# Reading a nanobody interface through its mutants

A lone glutamate lies among the uncharged strand residues of the binding site on a DUF1307 domain-containing protein from Faecalicoccus. This protein, possibly one domain of a longer chain, is the target, and the binder is a nanobody. All structures and binding effects described here are computed, and none has been tested by experiment.

Target: MNGGVMEVSSDFEYNKDKDIILSQKQHTLITVSDQNTYDQMVQTFQASQQANDYKDIKGVSYSFENNDENLSIDETIDINFNTISSDDYHVMVNGQTDVKGTSSPIISATKTKENLESMGFVCEMQ

Starting nanobody: DVQLVESGGGLVQPGGSLRLSCAASESFFKFKRMAWYRQGPGEQRELVAVILNDGTSSYADSVKGRFTISRDNAKNMVYLLMSNLRPEDTAVYYCNRNFFGPWGQGTQVTVSS

The two are predicted to dock like this:
């Protein structure tokens, strides 16, 4: 089934010895089955990309692609954890961090994997 | 603390209505796009509706004509008015921005006779 399905994946870079995350790239793929719905969502996502608030946030980049053949929209968010501030990251994760401030957050790779698995993600560390 | 908090779910009969609410902090609301998502039993999470800060909105096929997304920027609120509810609308409903996680607990909507 292809209508309205959302697939989310993230690739993390991390320091294994220190157990800290260095970067995250998240893809969110949305596939719809109706051409009219697809056209409306593409227009809305294009307007959102033009009004993208991430342009002024250090350590974050955002992009958006659509695929007319598959009727799909792929959003990509990249986070550099050596650059992003703890305040900005706190906002991005809906307040799910304890640390705030202008310094960059220190995020456990192991705990991140555990949290994602509790939410139903399949995780692989290398 | 910056958080998104969903509320307004419940048990309702087919054909009924519910209004879901999403409360956000002022800092969070600086992002211009907000959306509602849902995940039914044994299903993948799906996008329900999207709204921009100027009111521009779009809807998934399955809810067009029955659901209305809206926002009150002064109150930092996003709403989902659900009408003519069907059993297949049973799901946990989440609000979020730009599809970036982590996701909260959501609010349960159950439509059953």

Numbering runs sequentially along each chain and follows no antibody scheme. That glutamate, Glu75, forms a salt bridge with the binder's Arg33 in CDR1. CDR2 lies against a target helix, and CDR3 reaches across the strands. Each mutant is compared with the baseline, the best design so far.

## Mutant 1

With tryptophan in place of Ser27, leucine in place of Phe31, alanine in place of Tyr59 and glutamate in place of Asn98, the nanobody is predicted to be a much weaker binder. No reliable complex emerges. In the baseline, Phe31 rests on target Asp53, Tyr54, Ile57 and Val91, and Asn98 hydrogen-bonds to that tyrosine, while the other two residues contribute little contact. No single mutation can be blamed, and all are discarded.

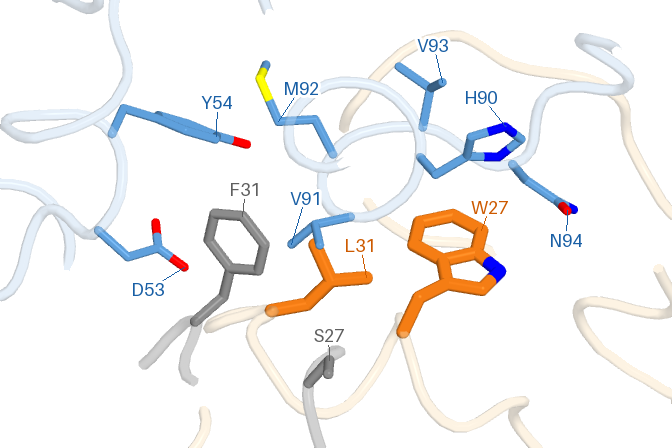
Leucine in place of Phe31 and tryptophan in place of Ser27, with target Asp53, Tyr54 and Val91; old side chains are gray, new ones orange and target residues blue. Dashes in these pictures mark polar contacts in a single prediction; the text goes by what most predictions agree on, which may be fewer bonds.

## Mutant 2

If histidine replaces Lys30, methionine Asn98, asparagine Phe99 and tyrosine Pro102, the baseline is expected to be roughly matched. Position 30 stays peripheral, but CDR3 gives up hydrogen bonds to target Tyr54, Gln26 and Asn94, along with packing on Met6 and Thr28. New bonds from the binder's Asp61 to the backbone of target Ser33 and Asp34 may compensate. The baseline stands.

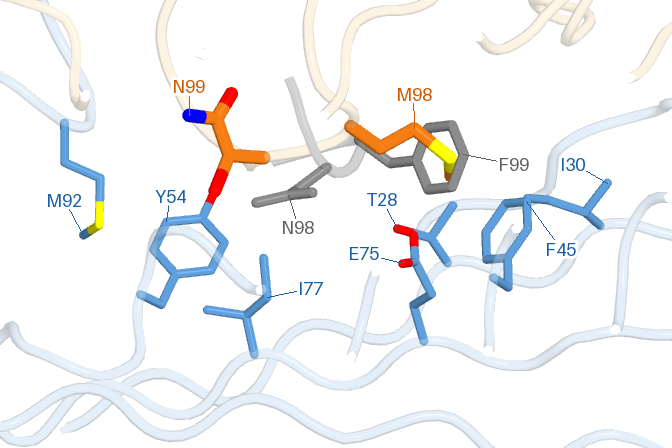
Asparagine in place of Phe99 and methionine in place of Asn98, with target Thr28, Tyr54, Glu75 and Ile77.

## Mutant 3

Arginine in place of Thr56 has the predicted consequence of strengthened binding. Local contacts hardly explain this: the CDR2 threonine grazes target Thr44, and the arginine only grazes Ala47. Farther away, framework residues Gln3 and Leu4 gain backbone hydrogen bonds to target Asn94. Arg56 joins the baseline.

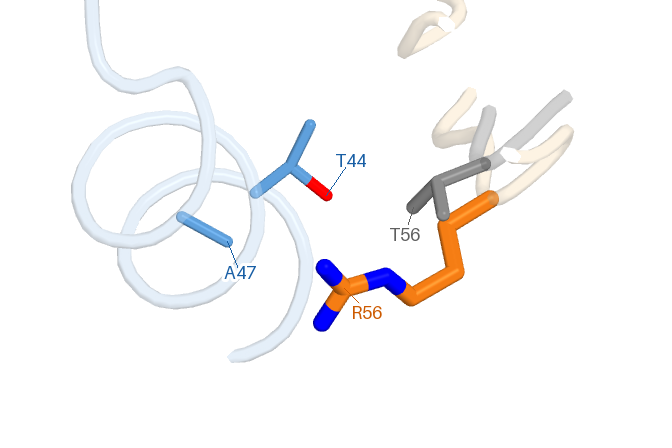
Arginine in place of Thr56, with target Thr44 and Ala47.

## Mutant 4

With lysine in place of Arg33, asparagine in place of Ser57 and leucine in place of Gly101, the binder is predicted to outbind the baseline. Lys33 keeps the salt bridge to target Glu75, loses packing on Phe45 and hydrogen-bonds to Gln50 and Tyr62. Position 57 remains marginal. In CDR3, Leu101 reaches target Leu116 and Phe121, a hydrophobic patch that glycine leaves untouched. Covering it plausibly helps, though the effect is not isolated. All three mutations are carried forward.

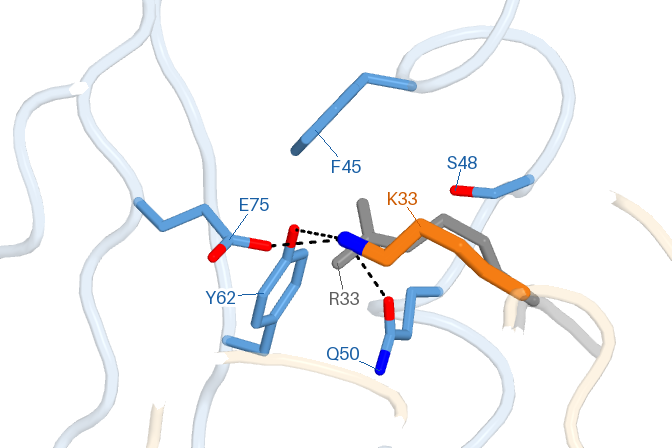
Lysine in place of Arg33, with target Phe45, Gln50, Tyr62 and Glu75.

## Mutant 5

A variant with asparagine in place of Phe28, histidine in place of Phe31, leucine in place of Lys33 and aspartate in place of Asn96 is modelled as a far weaker binder, without a dependable pose. Leucine cannot reproduce the lysine's salt bridge to target Glu75, which is one possible cause. Phe31's packing on target Asp53 and Tyr54 is also at stake, whereas positions 28 and 96 have little contact to lose. The baseline is unchanged.

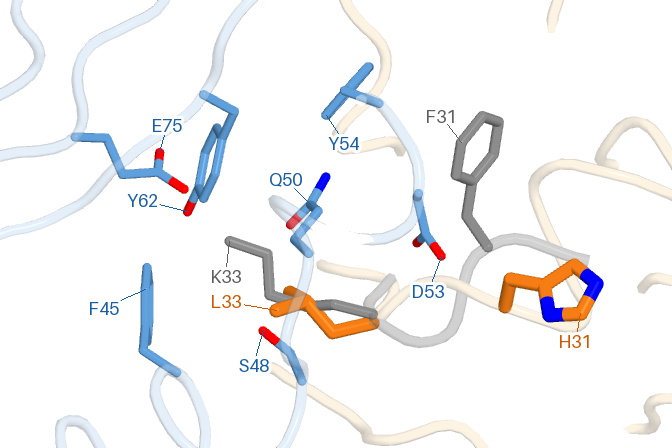
Leucine in place of Lys33 and histidine in place of Phe31, overlaid on the baseline pose with target Asp53, Tyr54 and Glu75.

## Mutant 6

If leucine replaces Phe31, arginine Lys33, leucine Phe100 and valine Leu101, the baseline is expected to be outperformed by a wide margin. Leu31 retains only a glancing contact with target Asp53, while Arg33 keeps the Glu75 bridge and regains Phe45. Leu100 fills the same pocket as phenylalanine, formed by target Gln24, Gln26, Ile77, Ile79, Met92 and Val93.

Val101 still covers target Leu116 and Phe121, and its backbone now hydrogen-bonds to Gln24 and Gln26. Valine favors an extended backbone, which may suit pairing with this strand. Nearby, the binder's Asn98 bonds to the backbone of target Met92, and Phe99 gains target Ile30 and Phe45. The four mutations share the credit and enter the baseline together.

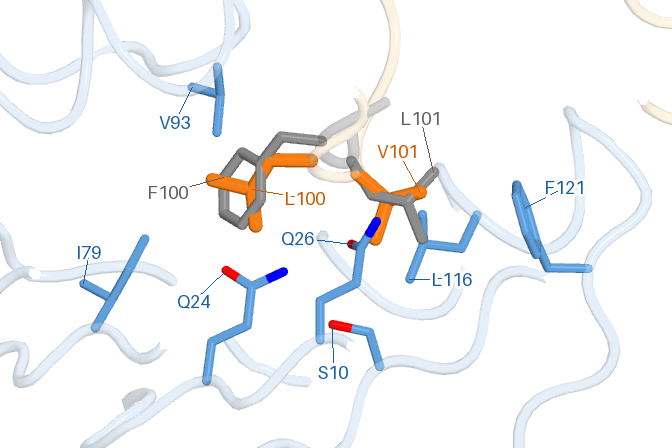
Leucine in place of Phe100 and valine in place of Leu101, with target Gln24, Gln26, Ile79, Leu116 and Phe121.

## Mutant 7

The predicted consequence of arginine in place of Leu100 is greatly weakened binding, with no credible pose. The pocket lined by target Ile77, Ile79, Met92 and Val93 accommodates leucine or phenylalanine, but burying a long, charged side chain there is probably too costly. Leu100 stays.

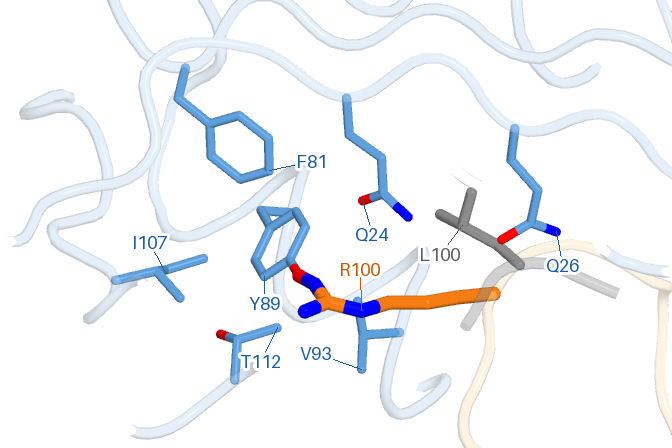
Arginine in place of Leu100, with target Gln24, Gln26 and Val93.

## Mutant 8

As long as histidine stands in place of Asn98, the binder is expected to underperform the baseline badly. Histidine hydrogen-bonds to target Tyr54 and Glu75 and packs against Tyr62, but forfeits the bond to the Met92 backbone. The neighboring binder residue, Phe99, loses target Thr28, Ile30 and Phe45 while gaining Val8. The ring seems to win its contacts by unsettling the loop, and Asn98 is retained.

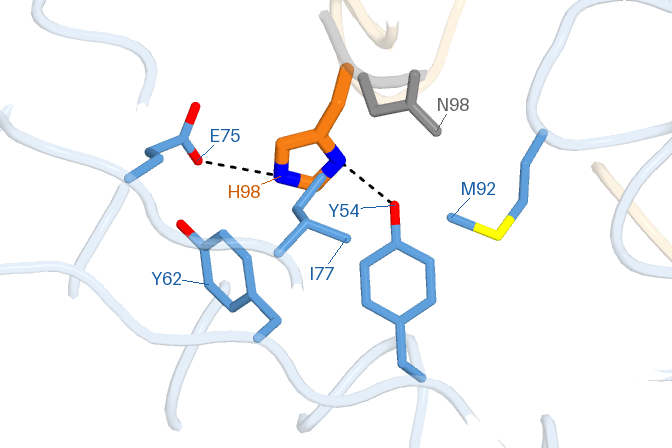
Histidine in place of Asn98, with target Tyr54, Tyr62, Glu75 and Met92.

## Mutant 9

With serine in place of Arg33, isoleucine in place of Leu52, glutamine in place of Tyr59 and tyrosine in place of Asn96, the nanobody is a much weaker binder in the prediction. No pose is trustworthy. Serine lacks the charge and reach to pair with target Glu75, though the other mutations may contribute: Leu52 normally rests on target Thr44, and positions 59 and 96 lie at the fringe. None is kept.

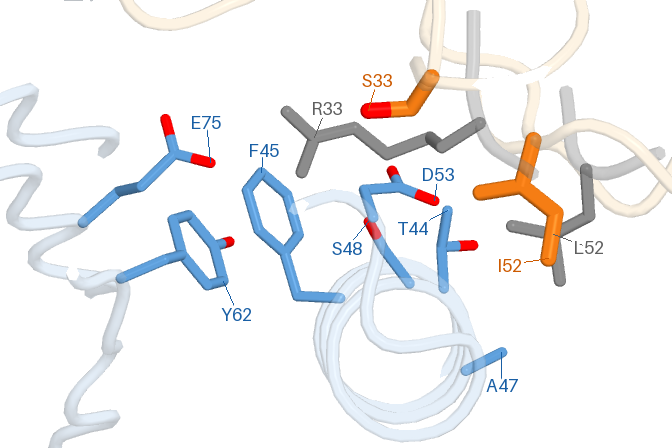
Serine in place of Arg33 and isoleucine in place of Leu52, with target Thr44, Phe45 and Glu75.

## Mutant 10

If phenylalanine replaces Leu31, threonine Asn57 and alanine Val101, the baseline is predicted to remain much the better binder. Phe31 recovers packing on target Asp53, Tyr54 and Val91, and position 57 stays marginal. Ala101 keeps its backbone bonds but loses target Leu116. The added CDR1 contacts apparently cannot offset the costs of this combination, which is set aside.

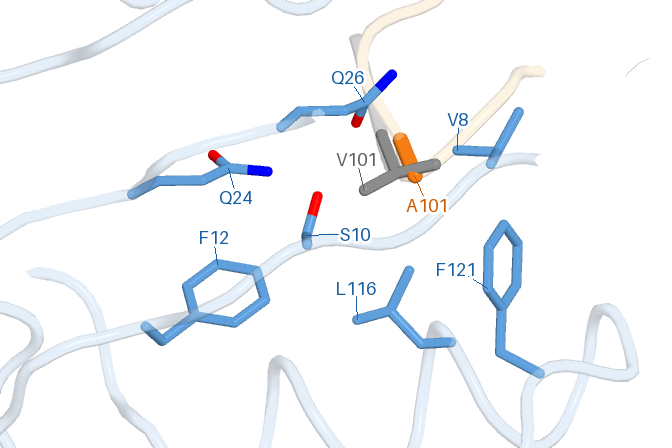
Alanine in place of Val101, with target Gln24, Gln26, Leu116 and Phe121.

## Mutant 11

Threonine in place of Leu52, arginine in place of Ser58 and threonine in place of Tyr59 together bring sharply weakened binding in the model, and no convincing complex. In the baseline, Ser58 fits against target Gln40 and Met41 and hydrogen-bonds to Thr44. Arginine may crowd this helix, although the two accompanying CDR2 mutations leave the cause uncertain. The baseline holds.

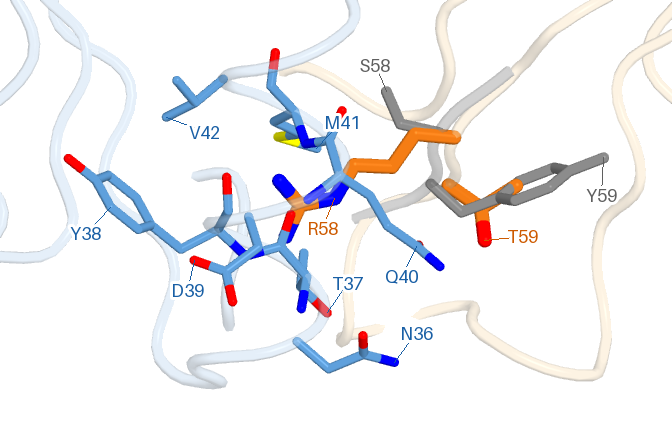
Arginine in place of Ser58 and threonine in place of Tyr59, overlaid on the baseline pose with target Thr37, Gln40 and Met41.

## Mutant 12

With glycine in place of Asn98, the binder is expected to fall far short of the baseline. Packing on target Ile77 and the bond to the Met92 backbone disappear, and the binder's Leu100 and Val101 lose contacts with target Gln24. As with histidine, the disturbance spreads, suggesting that asparagine helps seat this version of CDR3. It stays.

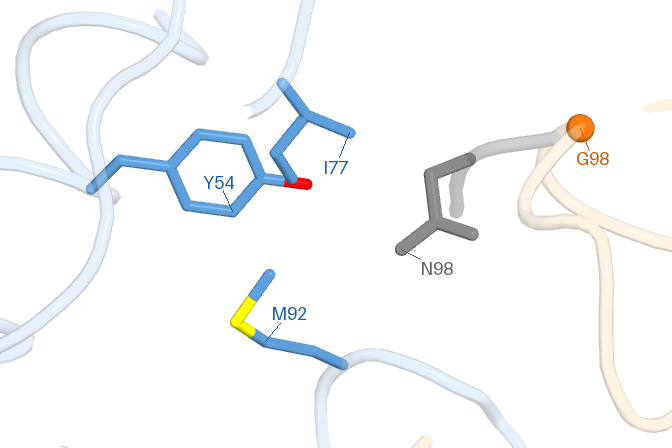
Glycine in place of Asn98, with target Tyr54, Ile77 and Met92.

## Mutant 13

A variant with glutamine in place of Lys32, tyrosine in place of Ser58 and tyrosine in place of Pro102 is predicted to bind far more weakly, and its placement is unresolved. In the baseline, Lys32 contacts target Asp53 and Pro102 contacts Gln96. Tyr102 is tolerated in mutant 2, so suspicion leans toward bulk at position 58, without proof. These mutations are dropped.

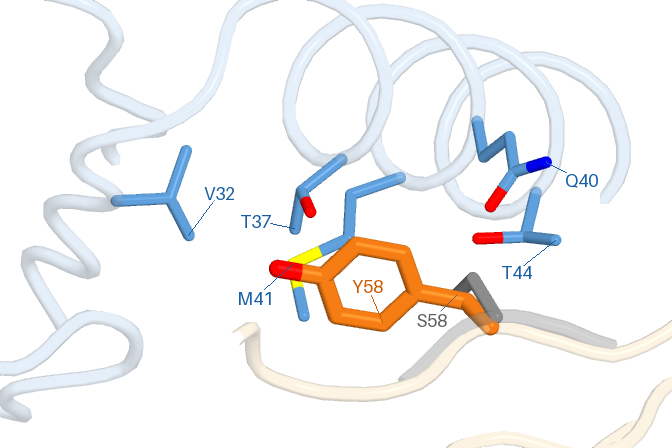
Tyrosine in place of Ser58, overlaid on the baseline pose with target Gln40, Met41 and Thr44.

## Mutant 14

If alanine alone replaces Val101, the baseline is expected to be the better binder. Alanine still touches target Phe121 but loses Leu116 and, this time, the backbone bonds to Gln24 and Gln26. The binder's Leu100 also slips off target Gln24 and Ile77. Valine's extra methyl groups seem to steady the loop, and it is retained.

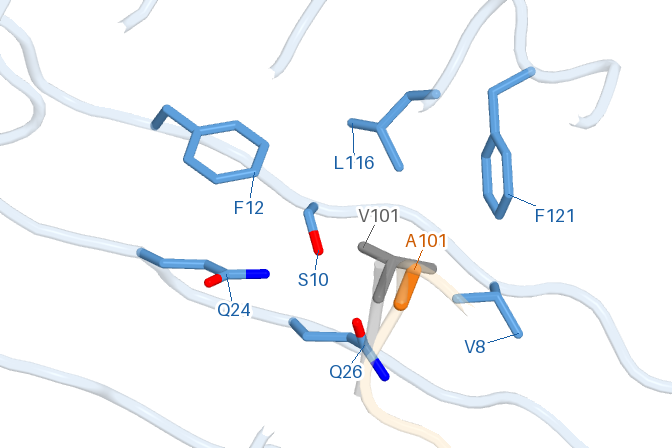
Alanine in place of Val101, with target Gln24, Gln26, Leu116 and Phe121.

## Mutant 15

Tyrosine in place of Leu31, valine in place of Leu52, alanine in place of Asn57 and tyrosine in place of Phe99 have the computed consequence of much weaker binding. Positions 31 and 57 remain peripheral, and Val52 adds target Ser48. Tyr99 keeps target Met6 and Thr28 but loses Ile30 and Phe45. Its hydroxyl may suit that nonpolar surface poorly, though it is not tested alone. The baseline is kept.

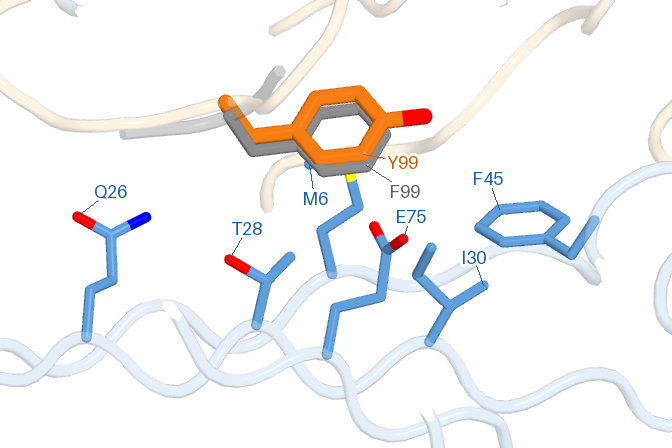
Tyrosine in place of Phe99, with target Met6, Thr28, Ile30 and Phe45.

## Mutant 16

As long as glycine stands in place of Val101, the binder is predicted to trail the baseline by a large margin. Glycine merely brushes target Val93, abandoning Leu116, Phe121 and both backbone bonds. The loss exceeds that with alanine alone, consistent with a need for hydrophobic bulk and backbone restraint. Val101 stays.

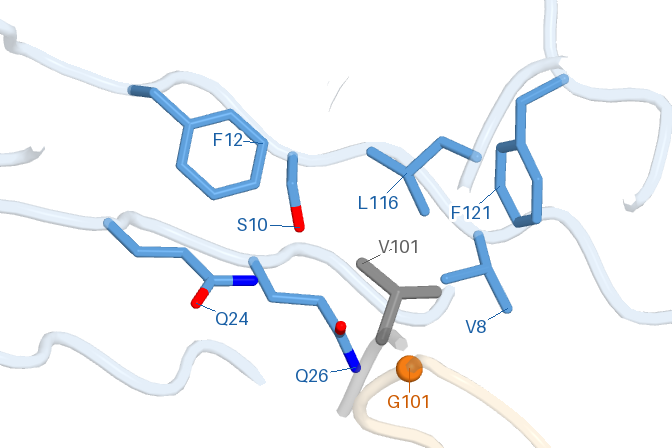
Glycine in place of Val101, with target Gln24, Gln26, Leu116 and Phe121.

## What the target asks of a binder

The best design is mutant 6, predicted to bind far better than the start through a confidently modelled interface. It differs from the start by Leu31, Arg56, Asn57, Leu100 and Val101.

Final nanobody: DVQLVESGGGLVQPGGSLRLSCAASESFFKLKRMAWYRQGPGEQRELVAVILNDGRNSYADSVKGRFTISRDNAKNMVYLLMSNLRPEDTAVYYCNRNFLVPWGQGTQVTVSS

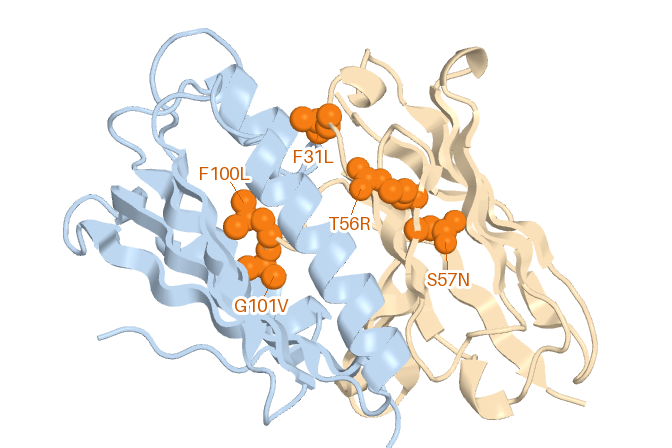
The final complex, with the target pale blue, the binder pale orange and side chains that differ from the start as orange spheres.

The predictions favor an interface centered on the binder's CDR3. Position 100 suits a hydrophobic side chain in the pocket around target Ile77, Ile79, Met92 and Val93. Position 101 suits valine, covering target Leu116 and Phe121 while its backbone pairs with Gln24 and Gln26. Asn98 and Phe99 fit the finished loop, although an earlier baseline tolerates replacing both within a larger set of mutations.

On less direct evidence, the models favor a long, positive residue at position 33 opposite target Glu75, and a small polar one at 58 against the helix. The framework adds support, with Leu47 on target Met6, Ile30 and Met41, and Trp103 on target Met119 and Phe121.

The predictions argue against arginine at 100, histidine or glycine at 98, and alanine or glycine at 101, and more tentatively against an uncharged residue at 33 or a bulky one at 58. Extra local contacts are best judged by whether CDR3 stays seated.